A tryptophan sits in a loop of our target, a bacterial FMN-binding domain-containing protein. It shares the site with several other hydrophobic side chains and a set of lysines and arginines. Facing it is a minibinder of 78 residues with two helices. Every structure here is computed, and better or worse reflects a prediction about the interface rather than a measured affinity.

Here is the target: MQKKIVFSLMAAICLTSTFSWAEVYISAEEAIKQIFPTHQEYKKERHILDHREFEVYSVSKNGELLGRAVVLDERGKIQPITFLVGIDAQGRVLDVYVLEFRDIFGSEIKRRSFLRQFSGKSLKDHIAVGRDIDAVTSATISSQAAASAVKEALRVSEELKKDF

And here is the starting binder: PSKEELEEMDAIFSRILKVLSAILNIVGNREQELKVKKDDGIITEEEREEAAIYDPIYTELADSFMVVYKMNQAVRAQ

Modelled complex:
Amino acid sequence: MQKKIVFSLMAAICLTSTFSWAEVYISAEEAIKQIFPTHQEYKKERHILDHREFEVYSVSKNGELLGRAVVLDERGKIQPITFLVGIDAQGRVLDVYVLEFRDIFGSEIKRRSFLRQFSGKSLKDHIAVGRDIDAVTSATISSQAAASAVKEALRVSEELKKDF
Amino acid sequence: PSKEELEEMDAIFSRILKVLSAILNIVGNREQELKVKKDDGIITEEEREEAAIYDPIYTELADSFMVVYKMNQAVRAQ
Repeated sequence: MQKKIVFSLMAAICLTSTFSWAEVYISAEEAIKQIFPTHQEYKKERHILDHREFEVYSVSKNGELLGRAVVLDERGKIQPITFLVGIDAQGRVLDVYVLEFRDIFGSEIKRRSFLRQFSGKSLKDHIAVGRDIDAVTSATISSQAAASAVKEALRVSEELKKDF
Repeated sequence: PSKEELEEMDAIFSRILKVLSAILNIVGNREQELKVKKDDGIITEEEREEAAIYDPIYTELADSFMVVYKMNQAVRAQ
């Protein structure tokens, strides 16, 4: 590569060093309000399972647990995607949100028509693209990441139930 | 750099990104197939070894894609 082209590449990298392409769609608190509209309070806790750290919100009303919201990153095609998975006290998915999309491809998975497929799912279900989950067209890897996030969130929720 | 040099850089980076994206799709799809087999309890030992090979390769390809992608964005912002 000619010296002139190499210099141009270095200059371009320096100019983009502060650029962020992460897109924050919704805060965890706003998503909890949507999933648990009757909640009075929530408690944020860090939980470690299989050497992975999870941010978990225990959501309650009048001292009674309504459910949990599990926040986790899953590998997208290029960069991670941050999901929030709302789970009722019985271990069924209430709803799923994309909180932050750092990946370059597949942001279409944020659509409610895709994410509502997870509502009502539990660990009894496959929760797999090509089985019980239809992928978003041209976003198969991102759709797979969502399914993986939901399945993992359900495992975390189930583990927390065992501790009681 | 000249307008012609920027257009040449864009063309080169775009071609590299297209190839990396295709390879990532191929490897990623196979990794997902193996993940489903593992969840179903039907994965073979050979397939477990295959999956272990793909994970670091996918990571390196995705990291390389990101580097070239940032360079191309900078070229297009000129």

We compare each mutant with the reference, the best design so far, and every replacement is in the binder.

We begin with Y69F, which ranks about the same as the start. On helix 2, either ring rests against the target's W21 and I104, so the hydroxyl seems to add little. We keep the tyrosine.

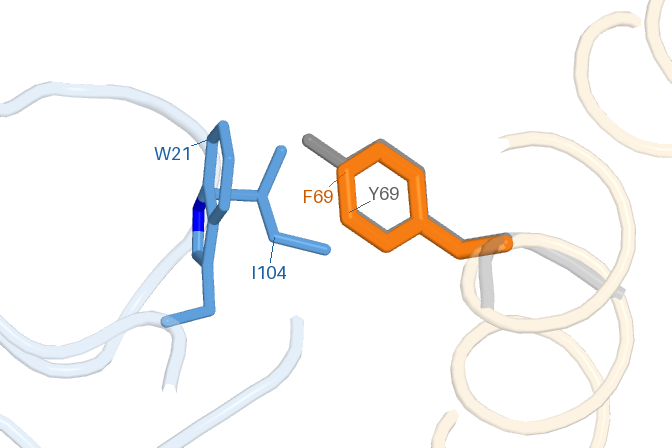
Y69F is shown beside W21 and I104, with the old side chain gray, the new one orange and target residues blue. In every panel, a dashed line is a polar contact in that particular model; some don't hold up in repeat predictions, and the text doesn't count them.

With E31K, on helix 1, the modelled interaction gets far weaker. The glutamate forms a salt bridge with R75 on a target strand, while the mutant cannot be placed reliably at all. The likely reason is that one positive charge now faces another.

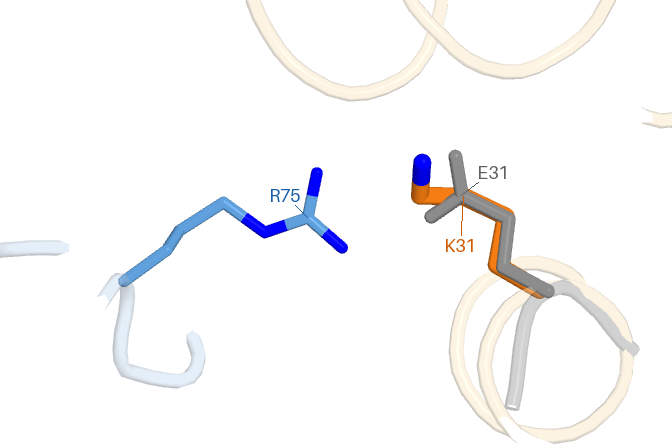
E31K is laid onto the earlier design's pose, next to the target's R75.

Q32T, one residue along, leaves the ranking essentially unchanged. Glutamine and the smaller threonine both lie against Q144 on a target helix, and the reference stays put.

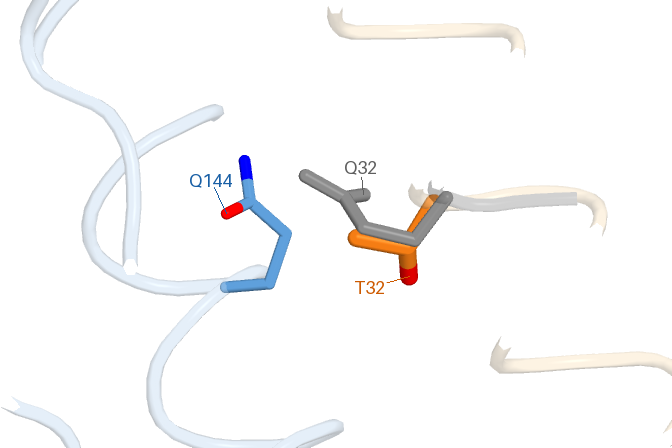
Q32T appears with the target's Q144.

Next is M66D, and it ranks far worse. The methionine reaches from helix 2 to the target's W21, I78, Q79 and I104; with aspartate, no dependable binding arrangement emerges. Burying a short, charged side chain among these mostly oily neighbours is probably too costly.

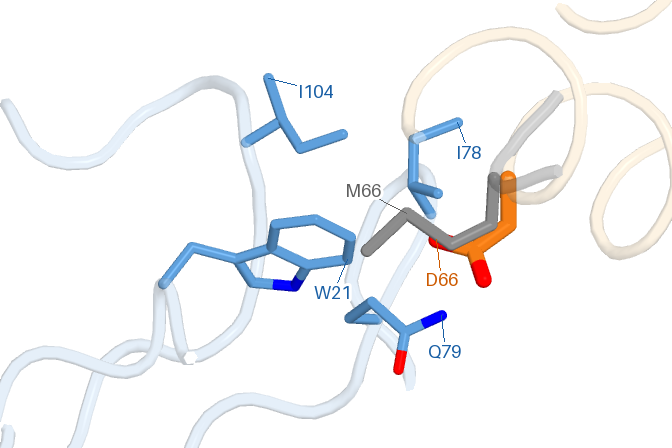
M66D is overlaid on the earlier pose, among the target's W21, I78, Q79 and I104.

N25D makes the modelled interaction stronger. On helix 1, a hydrogen bond to the target's loop residue K77 becomes a salt bridge. Aspartate adds a complementary charge in nearly the same shape, which appears to outweigh a lost contact between binder Q73 and target W21. This mutant becomes the reference.

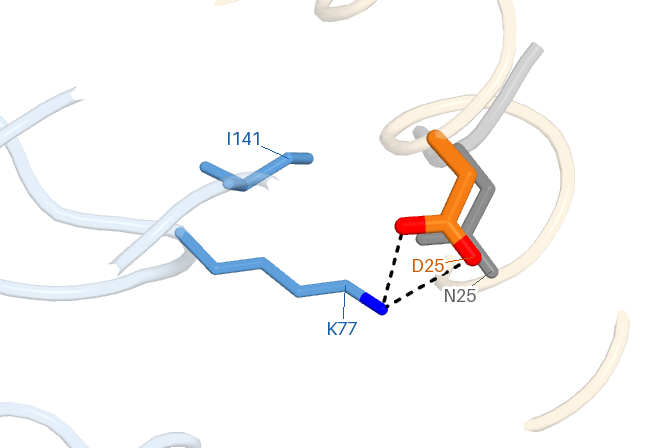
N25D is drawn with the target's K77 and I141.

Now take E31D and Y69S together: the mutant ranks far worse. Aspartate keeps the salt bridge to the target's R75, but where tyrosine lies against I104, serine only grazes I104 and W21. Losing the ring is a plausible cause, although we cannot separate the two replacements. Neither is kept.

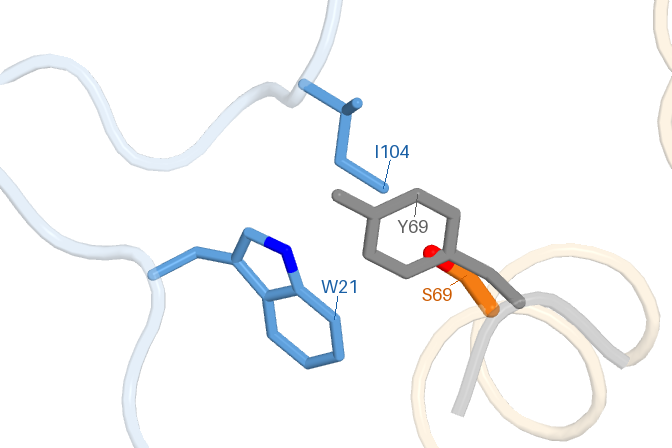
Y69S is shown with the target's W21 and I104.

Q32N ranks better. The shorter amide still meets the target's Q144, and new hydrogen bonds appear elsewhere, from binder N29 to Q144 and from the backbone of binder S21 to target K77. Since threonine is also short and brings no gain, the benefit may lie in how asparagine lets the helix settle. The reference now carries D25 and N32.

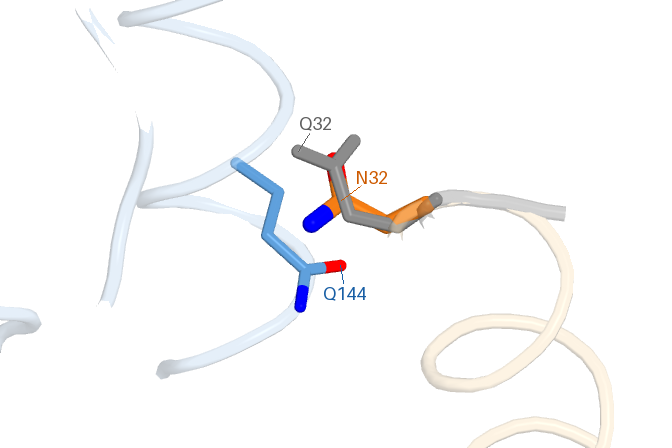
Q32N appears beside the target's Q144.

The modelled interaction weakens with D39L. This helix 1 aspartate pairs with the target's K151 and R155, whereas leucine hardly reaches K151. Hydrogen bonds from binder N29 and K35 to target Q144 and S148 also disappear. The charge probably holds this stretch of helix in place, and we retain it.

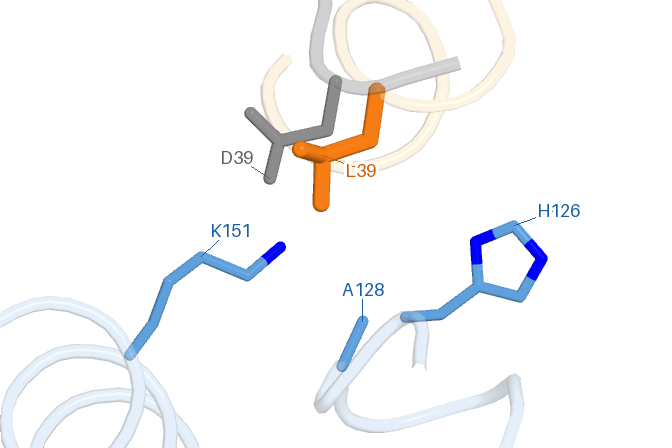
D39L is shown near the target's H126, A128 and K151, with the old binder laid onto the new pose.

Combining P1Q with L24P gives a mutant that ranks far worse. Position 1 goes from no consistent contact to a glancing one with target S8. L24 only skims the target's K77, I78 and I141, and proline presses against K77. Binder S21 gains contact with target F105, but S21 and Y58 lose hydrogen bonds to K77, and Y58 loses its packing there too. Proline may distort helix 1, though it is not tested alone. We drop both.

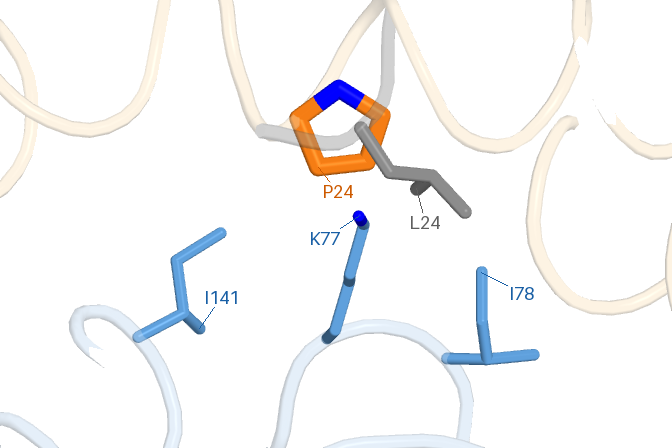
L24P is drawn with the target's K77, I78 and I141.

F65V, on helix 2, ranks worse. Phenylalanine spans the target's I78, I104 and F105, while valine reaches only I78. Binder L24 and A74 pick up contacts with target K77 and I13, and binder K70 loses W21. Valine seems too small for this hydrophobic patch, so F65 stays.

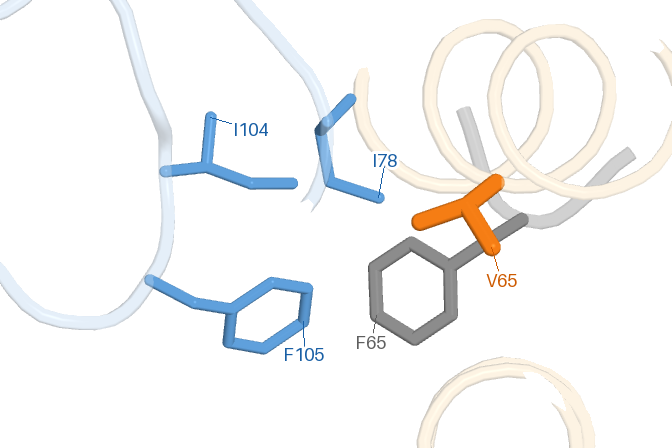
F65V appears with the target's I78, I104 and F105.

With N32Y and Y69F, the modelled interaction gets stronger. Y32 keeps the contact with target Q144, and it also lies against V129 and hydrogen bonds to its backbone. F69 covers W21 and I104, as the tyrosine does. Elsewhere, binder K35 gains a salt bridge to target E74, and binder A74 meets I13. Because Y69F alone is neutral in the starting design, the longer reach of Y32 is the likelier explanation. Both replacements enter the reference.

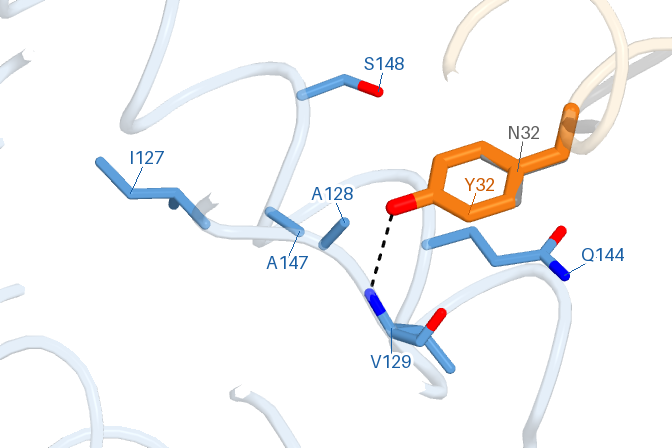
N32Y is shown among target residues including A128, V129 and Q144.

E5F makes no real difference to the ranking. Early in helix 1, the glutamate only brushes the target's M1 and I5. Phenylalanine settles against I5, but binder A74 loses target I13, perhaps an even trade. We leave it out.

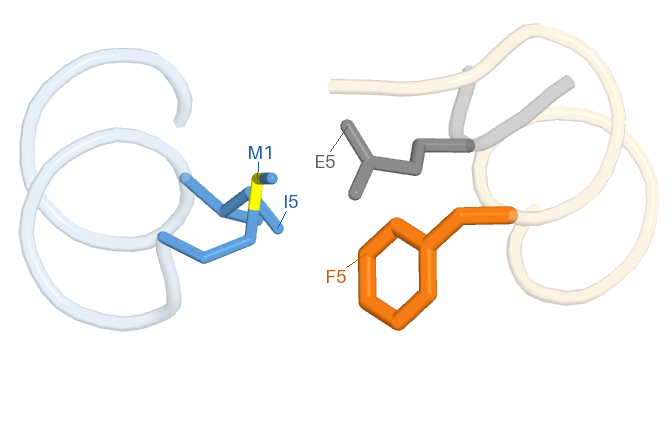
E5F is drawn beside the target's M1 and I5.

P1N also ranks level with the reference. The proline at the binder's tip touches target S8, and asparagine finds no lasting partner. That contact appears dispensable, and the reference is unchanged.

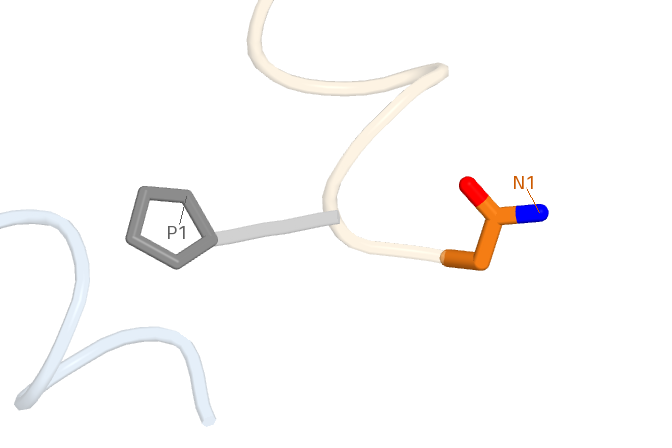
P1N is shown with the old binder laid onto the new pose and no target residue near enough to draw.

Y32W paired with A74Y ranks worse. Tryptophan preserves the contacts with target V129 and Q144, including the backbone hydrogen bond, and adds A128. On helix 2, alanine fits against the target's A12 and I13, but tyrosine keeps only A12. The salt bridge from binder K35 to target E74 is lost as well. Either larger side chain could be shifting the fit, and neither goes forward.

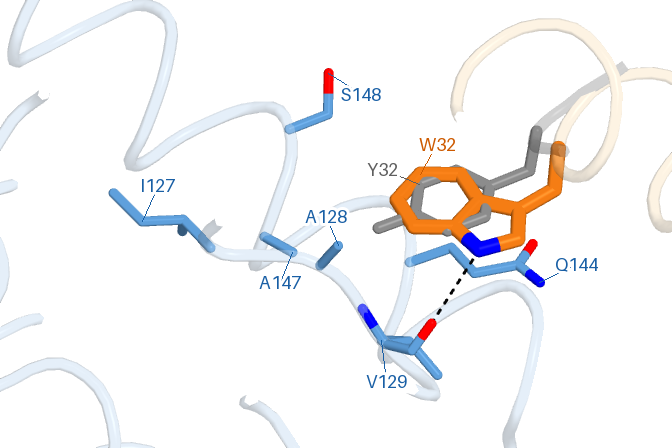
Y32W appears among target residues including A128, V129 and Q144.

For K35N with K70W, the modelled interaction holds about steady. Asparagine gives up the lysine's salt bridge to target E74 and hydrogen bond to S148. Meanwhile, position 70 goes from scarcely touching the target's W21 to lying against F19 and W21. A loss and a gain may cancel, or both may be minor. We keep both lysines.

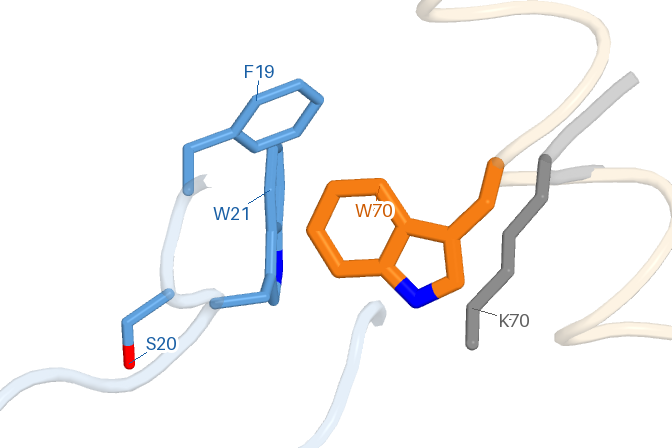
K70W is drawn with the target's F19, S20 and W21.

A52E with E60R ranks about the same, and is not adopted. Neither of these helix 2 positions has a persistent contact with the target before or after, which probably explains why the charges matter so little.

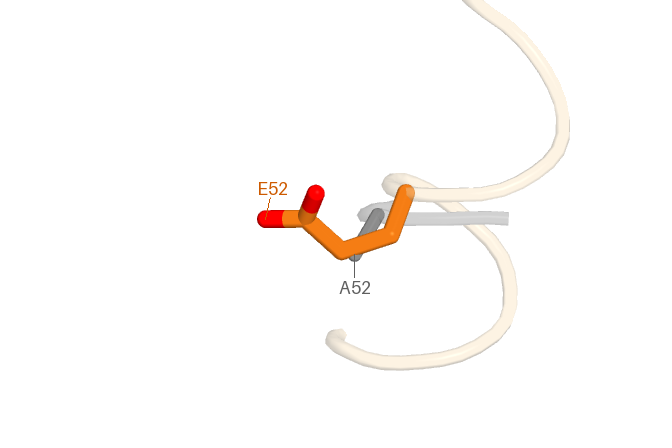
A52E is shown with no target residue close enough to draw.

The best design, then, carries N25D, Q32Y and Y69F relative to the start. It ranks far better than the starting binder, and its interface is predicted with confidence.

Here is its sequence: PSKEELEEMDAIFSRILKVLSAILDIVGNREYELKVKKDDGIITEEEREEAAIYDPIYTELADSFMVVFKMNQAVRAQ

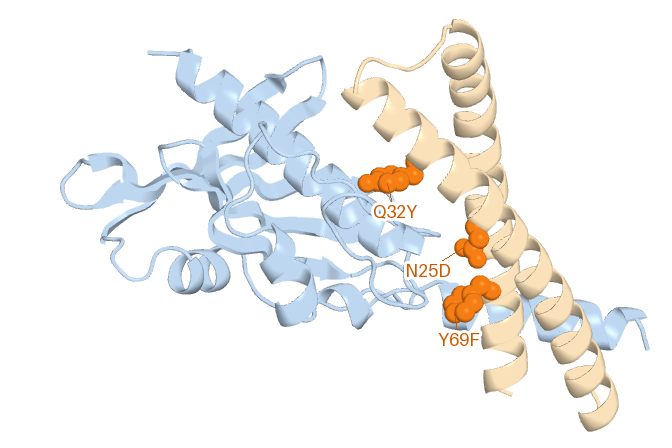
The whole complex has the target in pale blue and the binder in pale orange, with orange spheres for side chains that differ from the start.

So what does this target want? Along helix 1, the predictions favor acidic side chains facing the target's positive charges: D25 at K77, E31 at R75, and D39 at K151 and R155. At position 32, they appear to favor a tyrosine reaching the target's V129 and Q144. Along helix 2, they favor substantial hydrophobic side chains, namely F65, M66 and probably an aromatic ring at 69, over the target's W21, I78, I104 and F105.

They argue against a positive charge at 31, an acid at 66, a leucine at 39 and a small side chain at 65. Less certainly, because the replacements come in pairs, they disfavor proline within helix 1, serine at 69, and extra bulk at 32 and 74 together. Positions 1, 5, 52 and 60 look tolerant, with little predicted gain from the replacements tried.